Q: The target is a cyclophilin-like fold protein from Pseudomonadota: MSVRIGTKTFRIDLYDNPTARDLLAKLPLALKANDYPGYDEKVVRLKAPLSMEGAPRGDEPLIPEVGDCEPGNWIAFYYGPIGYWPGKVPLGKIHASIEELLALPDDATVVIEAAK

The starting antibody Fv, with heavy (HC) and light (LC) chains each numbered sequentially, is: VH: EVQLVQSGAEVKKPGESLKISCKGSGYISTRTYIGWVRQMPGKGLEWMGIIRPSIGNIRYSPSFQGQVTISADKSITTAYLQWSSLKASDTAMYYCARTSEELKGINLVLWGQGTLVTVSS VL: DIVMTQTPLSSPVTLGQPASISCRSSQSLLDHYGLTQLSWLQQRPGQPPRLLIYEASNRFSGVPDRFSGSGAGTDFTLKISRVEAEDVGVYYCMQSGGKAITFGGGTKVEIK

The two are predicted to dock like this:
């Protein structure tokens, strides 16, 4: 799976879980990221929730990482500490440095595709 | 034990440049943001912008975009607010404030003492 | 930008009596994690602002328990249960849930 955030493209290795498989089945996606002051993440909102089948009660995201959040129907690209939150599901590893992710523009266009 | 110390008061004429500073003491996290807030004489608070000093990432208030420059020295915990050409309407108190890595979102937990800028025509 | 409407403009109170300050936002201050990005600041005469309340209702470290915040969505209240002489000053609500940070117009609390 690959993601383009603004003008930069990164590879994502999806984990083997039902939530990540549901994401893959819904590709391609073209969405707009939201940035929230004081949070080290870029957020893209989905029209409908991903499958929560077998999902853990919550998760503490790795850095960097891609994850899902049940209450808001959104995916995030994490580039700094978030902490533990109920409803989070890890989706995959993003192949980017923290410095590359920190330099990405606010409110960027995000395109997610199944291609390598 | 962490303090924000701002540079001293300034008296300037219209058209002059100015750079004021905000220096933190103690340990400063790479996740820390420093914001600048204007208070015109007898008026309320106005957010000017915010910077993450570790990377220099800046977000300006729409009202101040292009009017001032916010910057930081990432080897020390100093942020700057800068005008290329001051106007009499820039007469105000300017505060810096910073976030804590322990709180989520933007919470301005520590404030500098303020820098009074007087621009007389 | 999110507009913050603060009332009253002035709140003269008798020493030892309660004070209540209202703040209304033009849209919800709930962030993507379900946290309400509303703060209350106190500015004593001649001093910088200081944080009293974060996330609408959480008292910041060192703030006396006579200060309390409440509210959700778009309507918020700061209460002082028993006003003391040191509580004189201007109180501001601040939102940080939108892309731009904005403040209420301020409420001057003074002793009658």
């Amino acid at each position: 799976m690959s993601v383009r955030i603004g003008t930069k493209t990164f590879r994502i290795d999806l984990y083997d879980n039902p939530t990540a498989r549901d994401l893959l089945a819904k590709l391609p996606l073209a969405l707009k990221a939201n940035d929230y002051p004081g949070y080290d993440e870029k957020v893209v909102r989905l029209k409908a929730p991903l499958s929560m089948e077998g999902a853990p009660r919550g998760d503490e995201p790795l850095i960097p990482e891609v994850g899902d959040c049940e209450p808001g129907n959104w995916i995030a690209f994490y580039y700094g500490p978030i902490g533990y939150w109920p409803g989070k599901v890890p989706l995959g590893k993003i192949h980017a440095s923290i410095e590359e992710l920190l330099a990405l523009p606010d409110d960027a266009t995000v395109v997610i595709e199944a291609a390598k | 034990e962490v303090q924000l110390v701002q540079s001293g008061a300034e008296v300037k004429k219209p058209g002059e440049s100015l750079k004021i500073s905000c220096k933190g003491s103690g340990y400063i996290s790479t996740r820390t943001y420093i914001g600048w807030v204007r208070q015109m004489p007898g008026k309320g608070l106005e957010w000017m912008g915010i910077i993450r000093p570790s990377i220099g990432n800046i977000r300006y208030s729409p009202s101040f975009q292009g009017q001032v420059t916010i910057s930081a020295d990432k080897s020390i915990t100093t942020a700057y607010l800068q005008w290329s050409s001051l106007k009499a309407s820039d007469t105000a108190m300017y505060y810096c404030a910073r976030t804590s890595e322990e709180l989520k979102g933007i919470n301005l937990v520590l404030w500098g003492q303020g820098t009074l800028v007087t621009v007389s025509s | 930008d999110i507009v913050m409407t603060q009332t009253p403009l002035s709140s003269p109170v008798t020493l030892g009596q309660p004070a209540s300050i209202s703040c209304r936002s033009s849209q919800s201050l709930l962030d993507h994690y379900g946290l309400t990005q509303l703060s209350w600041l106190q500015q004593r005469p001649g001093q910088p602002p200081r944080l009293l309340i974060y996330e609408a209702s959480n008292r910041f470290s060192g703030v006396p328990d006579r200060f309390s915040g409440s509210g959700a969505g778009t309507d918020f209240t700061l209460k002082i249960s028993r006003v003391e002489a040191e509580d004189v000053g201007v109180y501001y609500c601040m939102q940080s849930g939108g892309k731009a940070i904005t403040f209420g117009g301020g409420t001057k609390v003074e002793i009658k």

A: All structures and binding outcomes here are computed predictions, not measurements.

Q: What do HC Y33R, HC G105I and LC Y33F do in the first round?

A: They cause a large predicted loss. In the parent sequence, LC Y33 hydrogen-bonds to target E41 and K88 through a hydroxyl that phenylalanine lacks. HC Y33 rests on target G38, and HC G105 grazes the same loop, where isoleucine may not fit. The variant has no reliable pose, so the cause is uncertain.

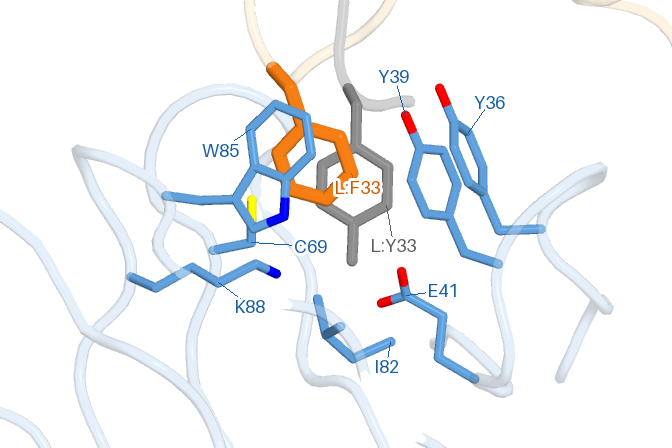
LC Y33F near target E41 and K88, with the old side chain gray, the new one orange and target residues blue. The close-ups each come from a single predicted structure, whose polar contacts are dashed; only those that persist from model to model count as bonds in the text.

Q: What about HC R31K, Y33K and K104P, again from the start?

A: Predicted affinity is higher, and this becomes the parent sequence. HC K33 trades tyrosine's contact with target G38 for a hydrogen bond to the P37 backbone and a salt bridge to D40. That may compensate for HC position 31 losing its own bridge to target D40 and contact with P81. HC P104 keeps lysine's contact with target W85 but leaves Y39.

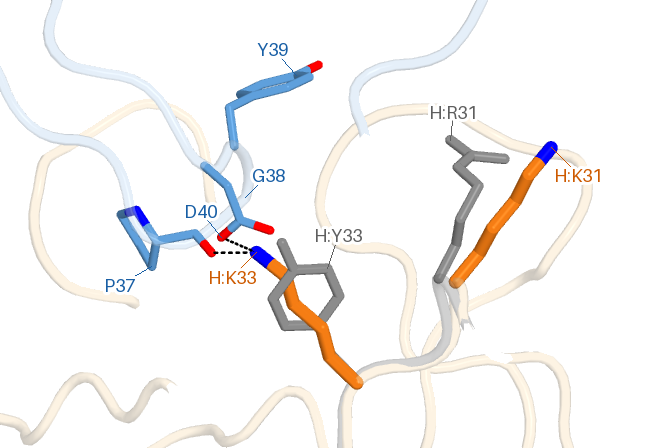
HC Y33K and R31K near target P37 and D40, with the old binder laid onto the new pose.

Q: And adding HC I28T, HC N57S and LC Y33N?

A: The set is predicted to be beneficial and is carried forward. HC S57 gives up contact with target L102 and hydrogen-bonds to D40, a natural partner for a hydroxyl. The smaller LC N33 loses target E41 and W74 but still meets Y39 and W85 and hydrogen-bonds to K88. HC position 28 makes no lasting contact either way, while HC R59 gains a salt bridge to target D35. No single mutation can be credited.

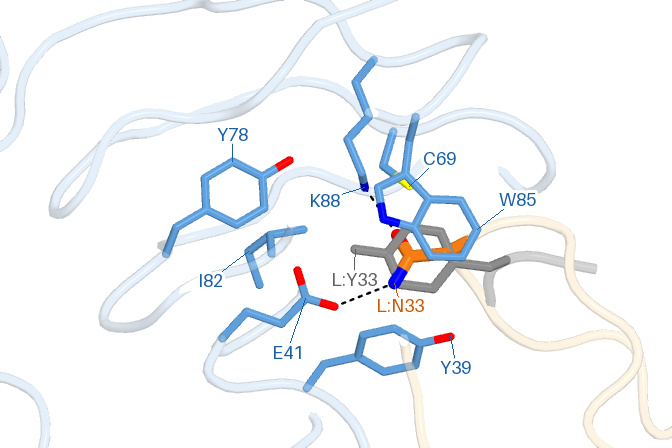
LC Y33N among target Y39, E41, W85 and K88.

Q: How do HC R52Y, R59I and G105K fare?

A: They underperform badly in silico and are dropped. No dependable pose emerges, but the parent's HC R52 forms a salt bridge with target D40, and HC R59 with D35 and D106. Removing both charges from this acidic surface may be costly.

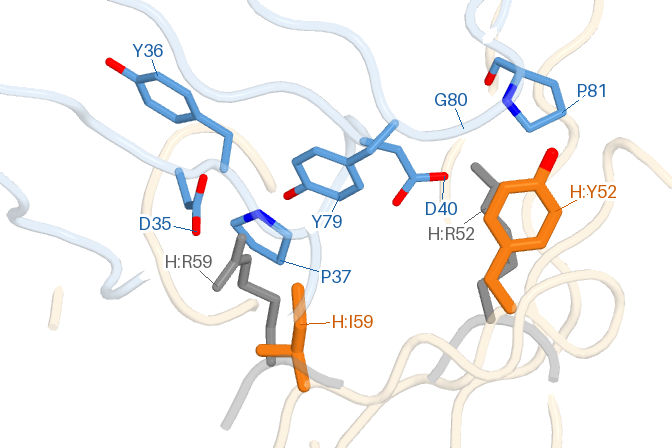
HC R59I and R52Y near target D35, P37 and D40.

Q: What happens with HC I106L, LC N33M and LC G98V?

A: Predicted affinity is lower, so the parent sequence stays. LC M33 touches target K88 but loses asparagine's hydrogen bond to it. HC L106 preserves contact with target P37 and G38, and LC V98 leans on target Y36, which glycine only skims. HC S57 also loses its bond to target D40, so the added packing may not repay the missing polar contacts.

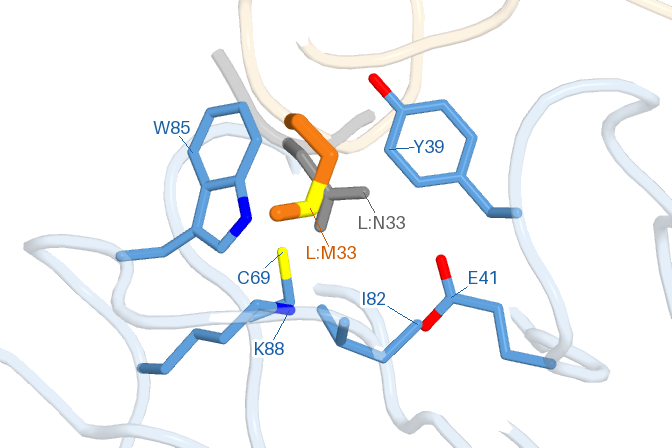
LC N33M beside target Y39, W85 and K88.

Q: What of HC P104M, LC Q37Y and LC K99Y?

A: They are predicted to be strongly deleterious and are not kept. In the parent, LC K99 hydrogen-bonds to target N34 and pairs with the charge of D107, which tyrosine cannot balance. HC P104 meets target W85, and LC Q37 brushes target Y39. Without a trustworthy pose, the new contacts are unknown.

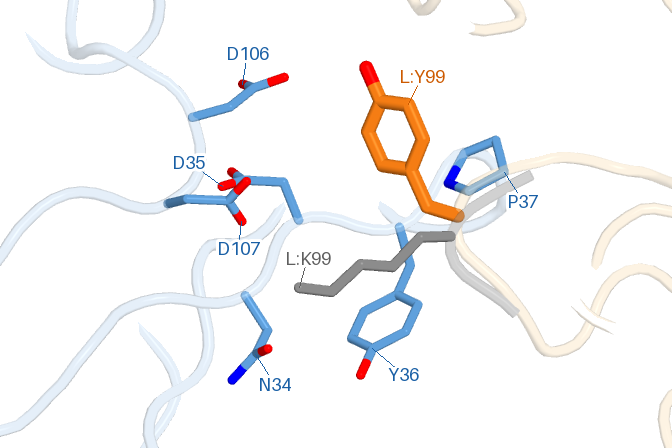
LC K99Y near target N34 and D107, with the variant laid onto the parent's pose.

Q: How about HC R52H, HC I55V and LC L35V?

A: The predicted loss is large, leaving the parent in place. HC H52 turns the salt bridge with target D40 into a hydrogen bond. HC V55 shifts from target D40 and Y79 to G80 and L102, while LC V35 still touches target W85. These modest changes do not explain so large a drop.

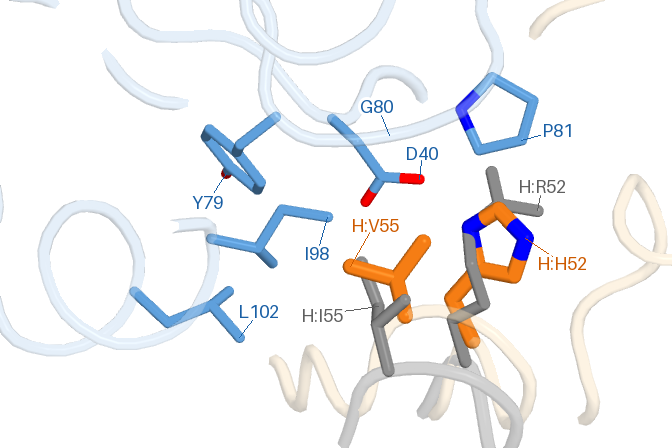
HC I55V and R52H near target D40, Y79, G80 and L102.

Q: What does a round of HC I50Y, HC R59H and LC H32W give?

A: Much lower predicted affinity, so it is set aside. HC Y50 gains a hydrogen bond to the target's P37 backbone, and LC W32 keeps histidine's partners, including target E41 and W74. The shorter, mostly neutral HC H59 loses the salt bridges to target D35 and D106 and the hydrogen bond to Y79, a plausible cause.

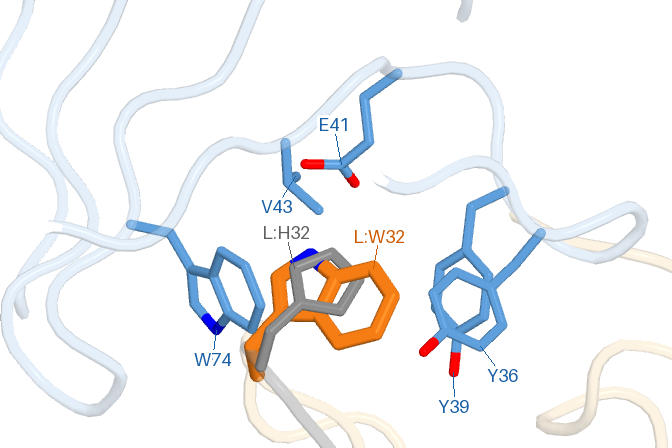
LC H32W among target Y36, Y39, E41, V43 and W74.

Q: And HC R52H with HC I55Y and LC G98V?

A: This is predicted to be very harmful and is discarded. HC I55 normally sits against target D40 and Y79, and LC G98 lies near target Y36 and P37. Larger side chains might crowd these spots, though there is no credible pose to check.

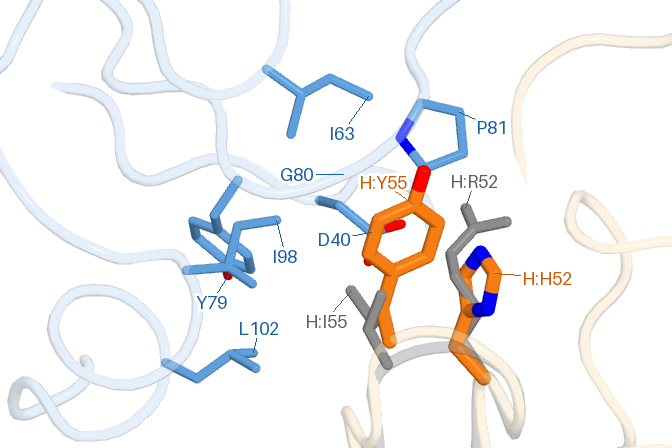
HC I55Y and R52H around target D40, Y79 and P81.

Q: What follows from HC R52N, LC D31I and LC K99W?

A: A large predicted loss, and the parent sequence stands. The mutations remove the charges that HC R52 and LC K99 offer target D40 and D107, along with the LC D31 side chain that hydrogen-bonds to target Y39. The variant cannot be placed reliably, and any of these could matter.

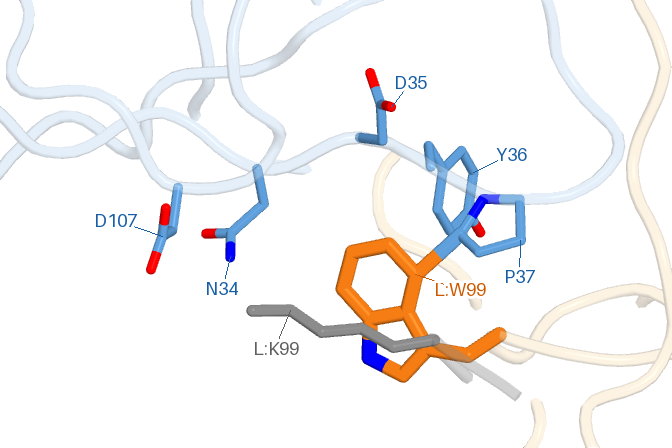
LC K99W beside target N34, Y36 and D107.

Q: How do HC K33I, HC I55F and LC K99Q compare with the parent?

A: They underperform it by far in silico and are dropped. HC I33 touches target G38 but loses the P37 hydrogen bond and D40 salt bridge. HC F55 moves from target D40 and Y79 to P81. LC Q99 hydrogen-bonds to target D107 and the A33 backbone, perhaps a poor substitute for lysine's charge pairing.

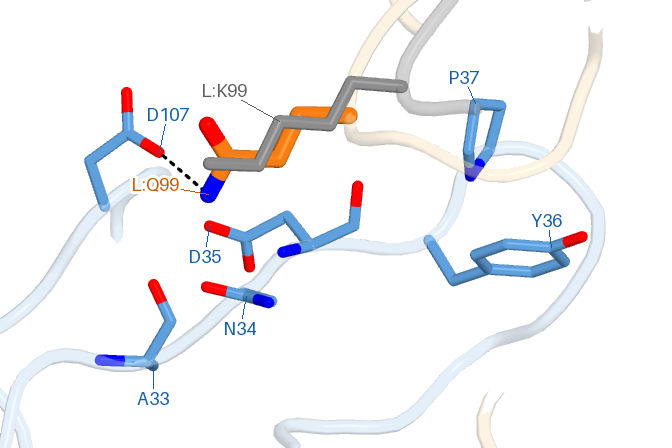
LC K99Q near target A33, N34 and D107.

Q: What about HC I55V, R59E and G105R?

A: Predicted affinity falls sharply, so none is kept. No convincing pose is found, but glutamate at HC position 59 would face target D35 and D106 and probably repel them. Arginine also adds bulk where HC G105 skims target G38 and Y39.

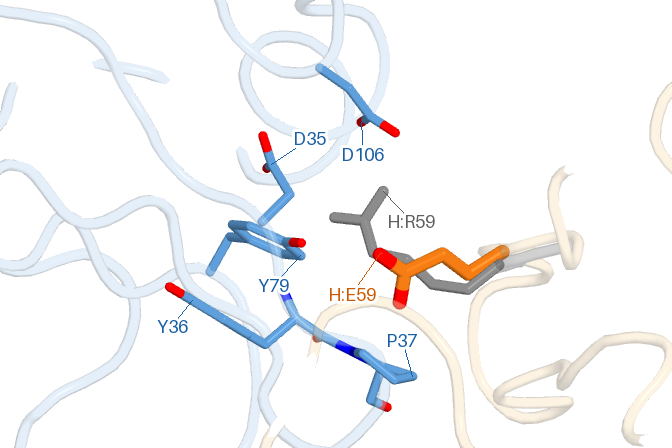
HC R59E near target D35 and D106, with the variant laid onto the parent's pose.

Q: And HC K33R, LC D31E and LC L35I?

A: They are predicted to be strongly deleterious, and the parent remains. Each preserves the chemistry facing its target partner, respectively D40, Y39 and W85. Length and branching may therefore matter, although the pose is too uncertain to show how.

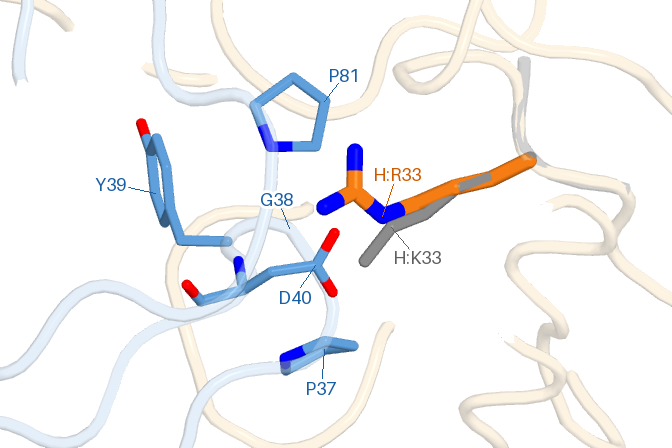
HC K33R near target P37 and D40, with the variant laid onto the parent's pose.

Q: What comes of HC K31F, LC A100M and LC I101M?

A: Another large predicted loss, so they are rejected. HC K31 has no stable target contact, and both LC residues only graze target P37. Those sparse contacts do not explain the result, and the variant has no reliable pose.

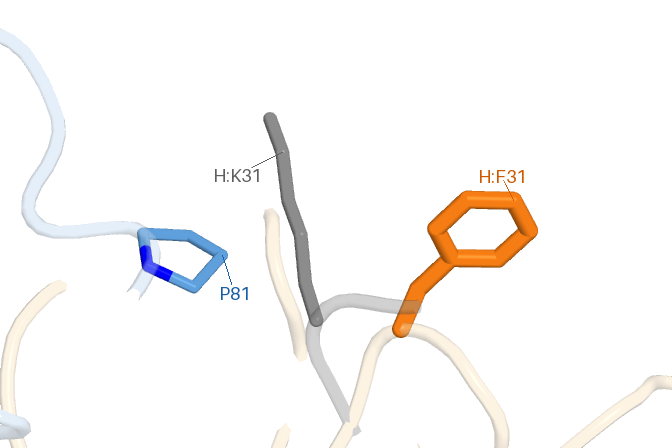
HC K31F near target P81, with the variant laid onto the parent's pose.

Q: How do HC T32I, HC R52N and LC Q37P fare?

A: They outperform the parent sequence in silico and are kept. HC N52 hydrogen-bonds to target D40 in place of arginine's salt bridge, while neither HC I32 nor LC P37 holds a target contact. HC K33 also loses its bridge to target D40, and its backbone hydrogen bond moves from P37 to G38. HC K31 gains contact with target P81, and HC I50 with target P37. Neutral donors apparently suffice for D40, and the earlier loss with HC R52N likely depends on the accompanying mutations.

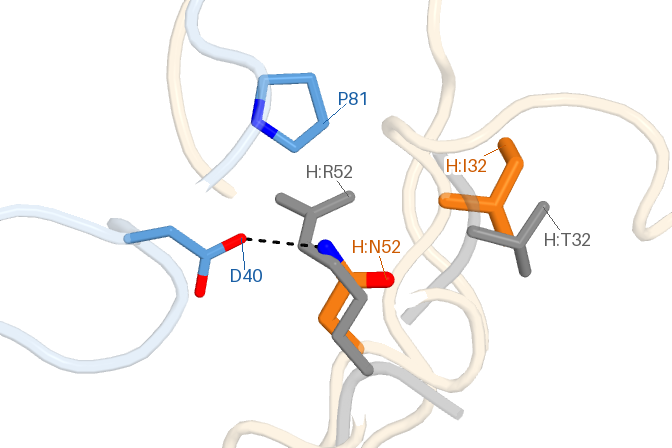
HC R52N and T32I with target D40 and P81.

Q: Which design is best overall?

A: This last one, with a large predicted gain over the start. It carries HC I28T, R31K, T32I, Y33K, R52N, N57S and K104P, plus LC Y33N and Q37P: VH: EVQLVQSGAEVKKPGESLKISCKGSGYTSTKIKIGWVRQMPGKGLEWMGIINPSIGSIRYSPSFQGQVTISADKSITTAYLQWSSLKASDTAMYYCARTSEELPGINLVLWGQGTLVTVSS VL: DIVMTQTPLSSPVTLGQPASISCRSSQSLLDHNGLTPLSWLQQRPGQPPRLLIYEASNRFSGVPDRFSGSGAGTDFTLKISRVEAEDVGVYYCMQSGGKAITFGGGTKVEIK

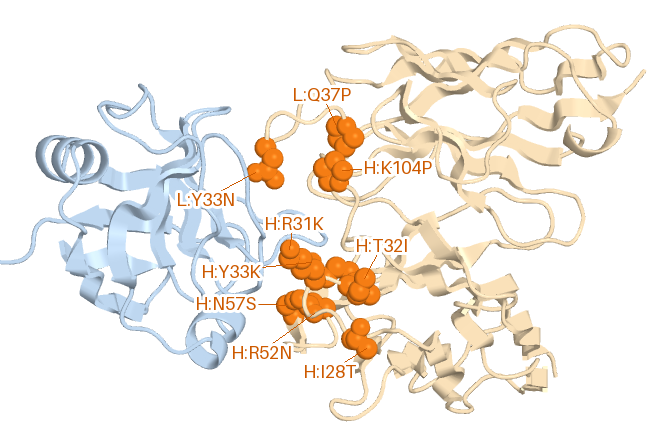
The final complex, with the target pale blue, the binder pale orange and side chains that differ from the start as orange spheres.

Q: What does this target want from a binder?

A: The predictions favor long, positive side chains at HC R59, facing target D35 and D106, and LC K99, facing target D107. They favor compact hydrogen-bond donors, HC N52 and S57, around target D40, with HC K33 reaching the target's G38 backbone. LC N33 supplies a polar partner for target K88, and LC H32 a ring that sits among target Y36, Y39 and W74 while bonding to E41.

Nonpolar residues cover much of the rest: HC P104 and LC L35 on target W85, HC I55 on target Y79, and HC W47, I50 and I106 along the target's P37 to Y39 loop.

The predictions disfavor removing the charge of HC R59 or LC K99, replacing HC I55, and enlarging HC G105 or LC G98. Because the mutations always come in groups, each of these preferences is an inference.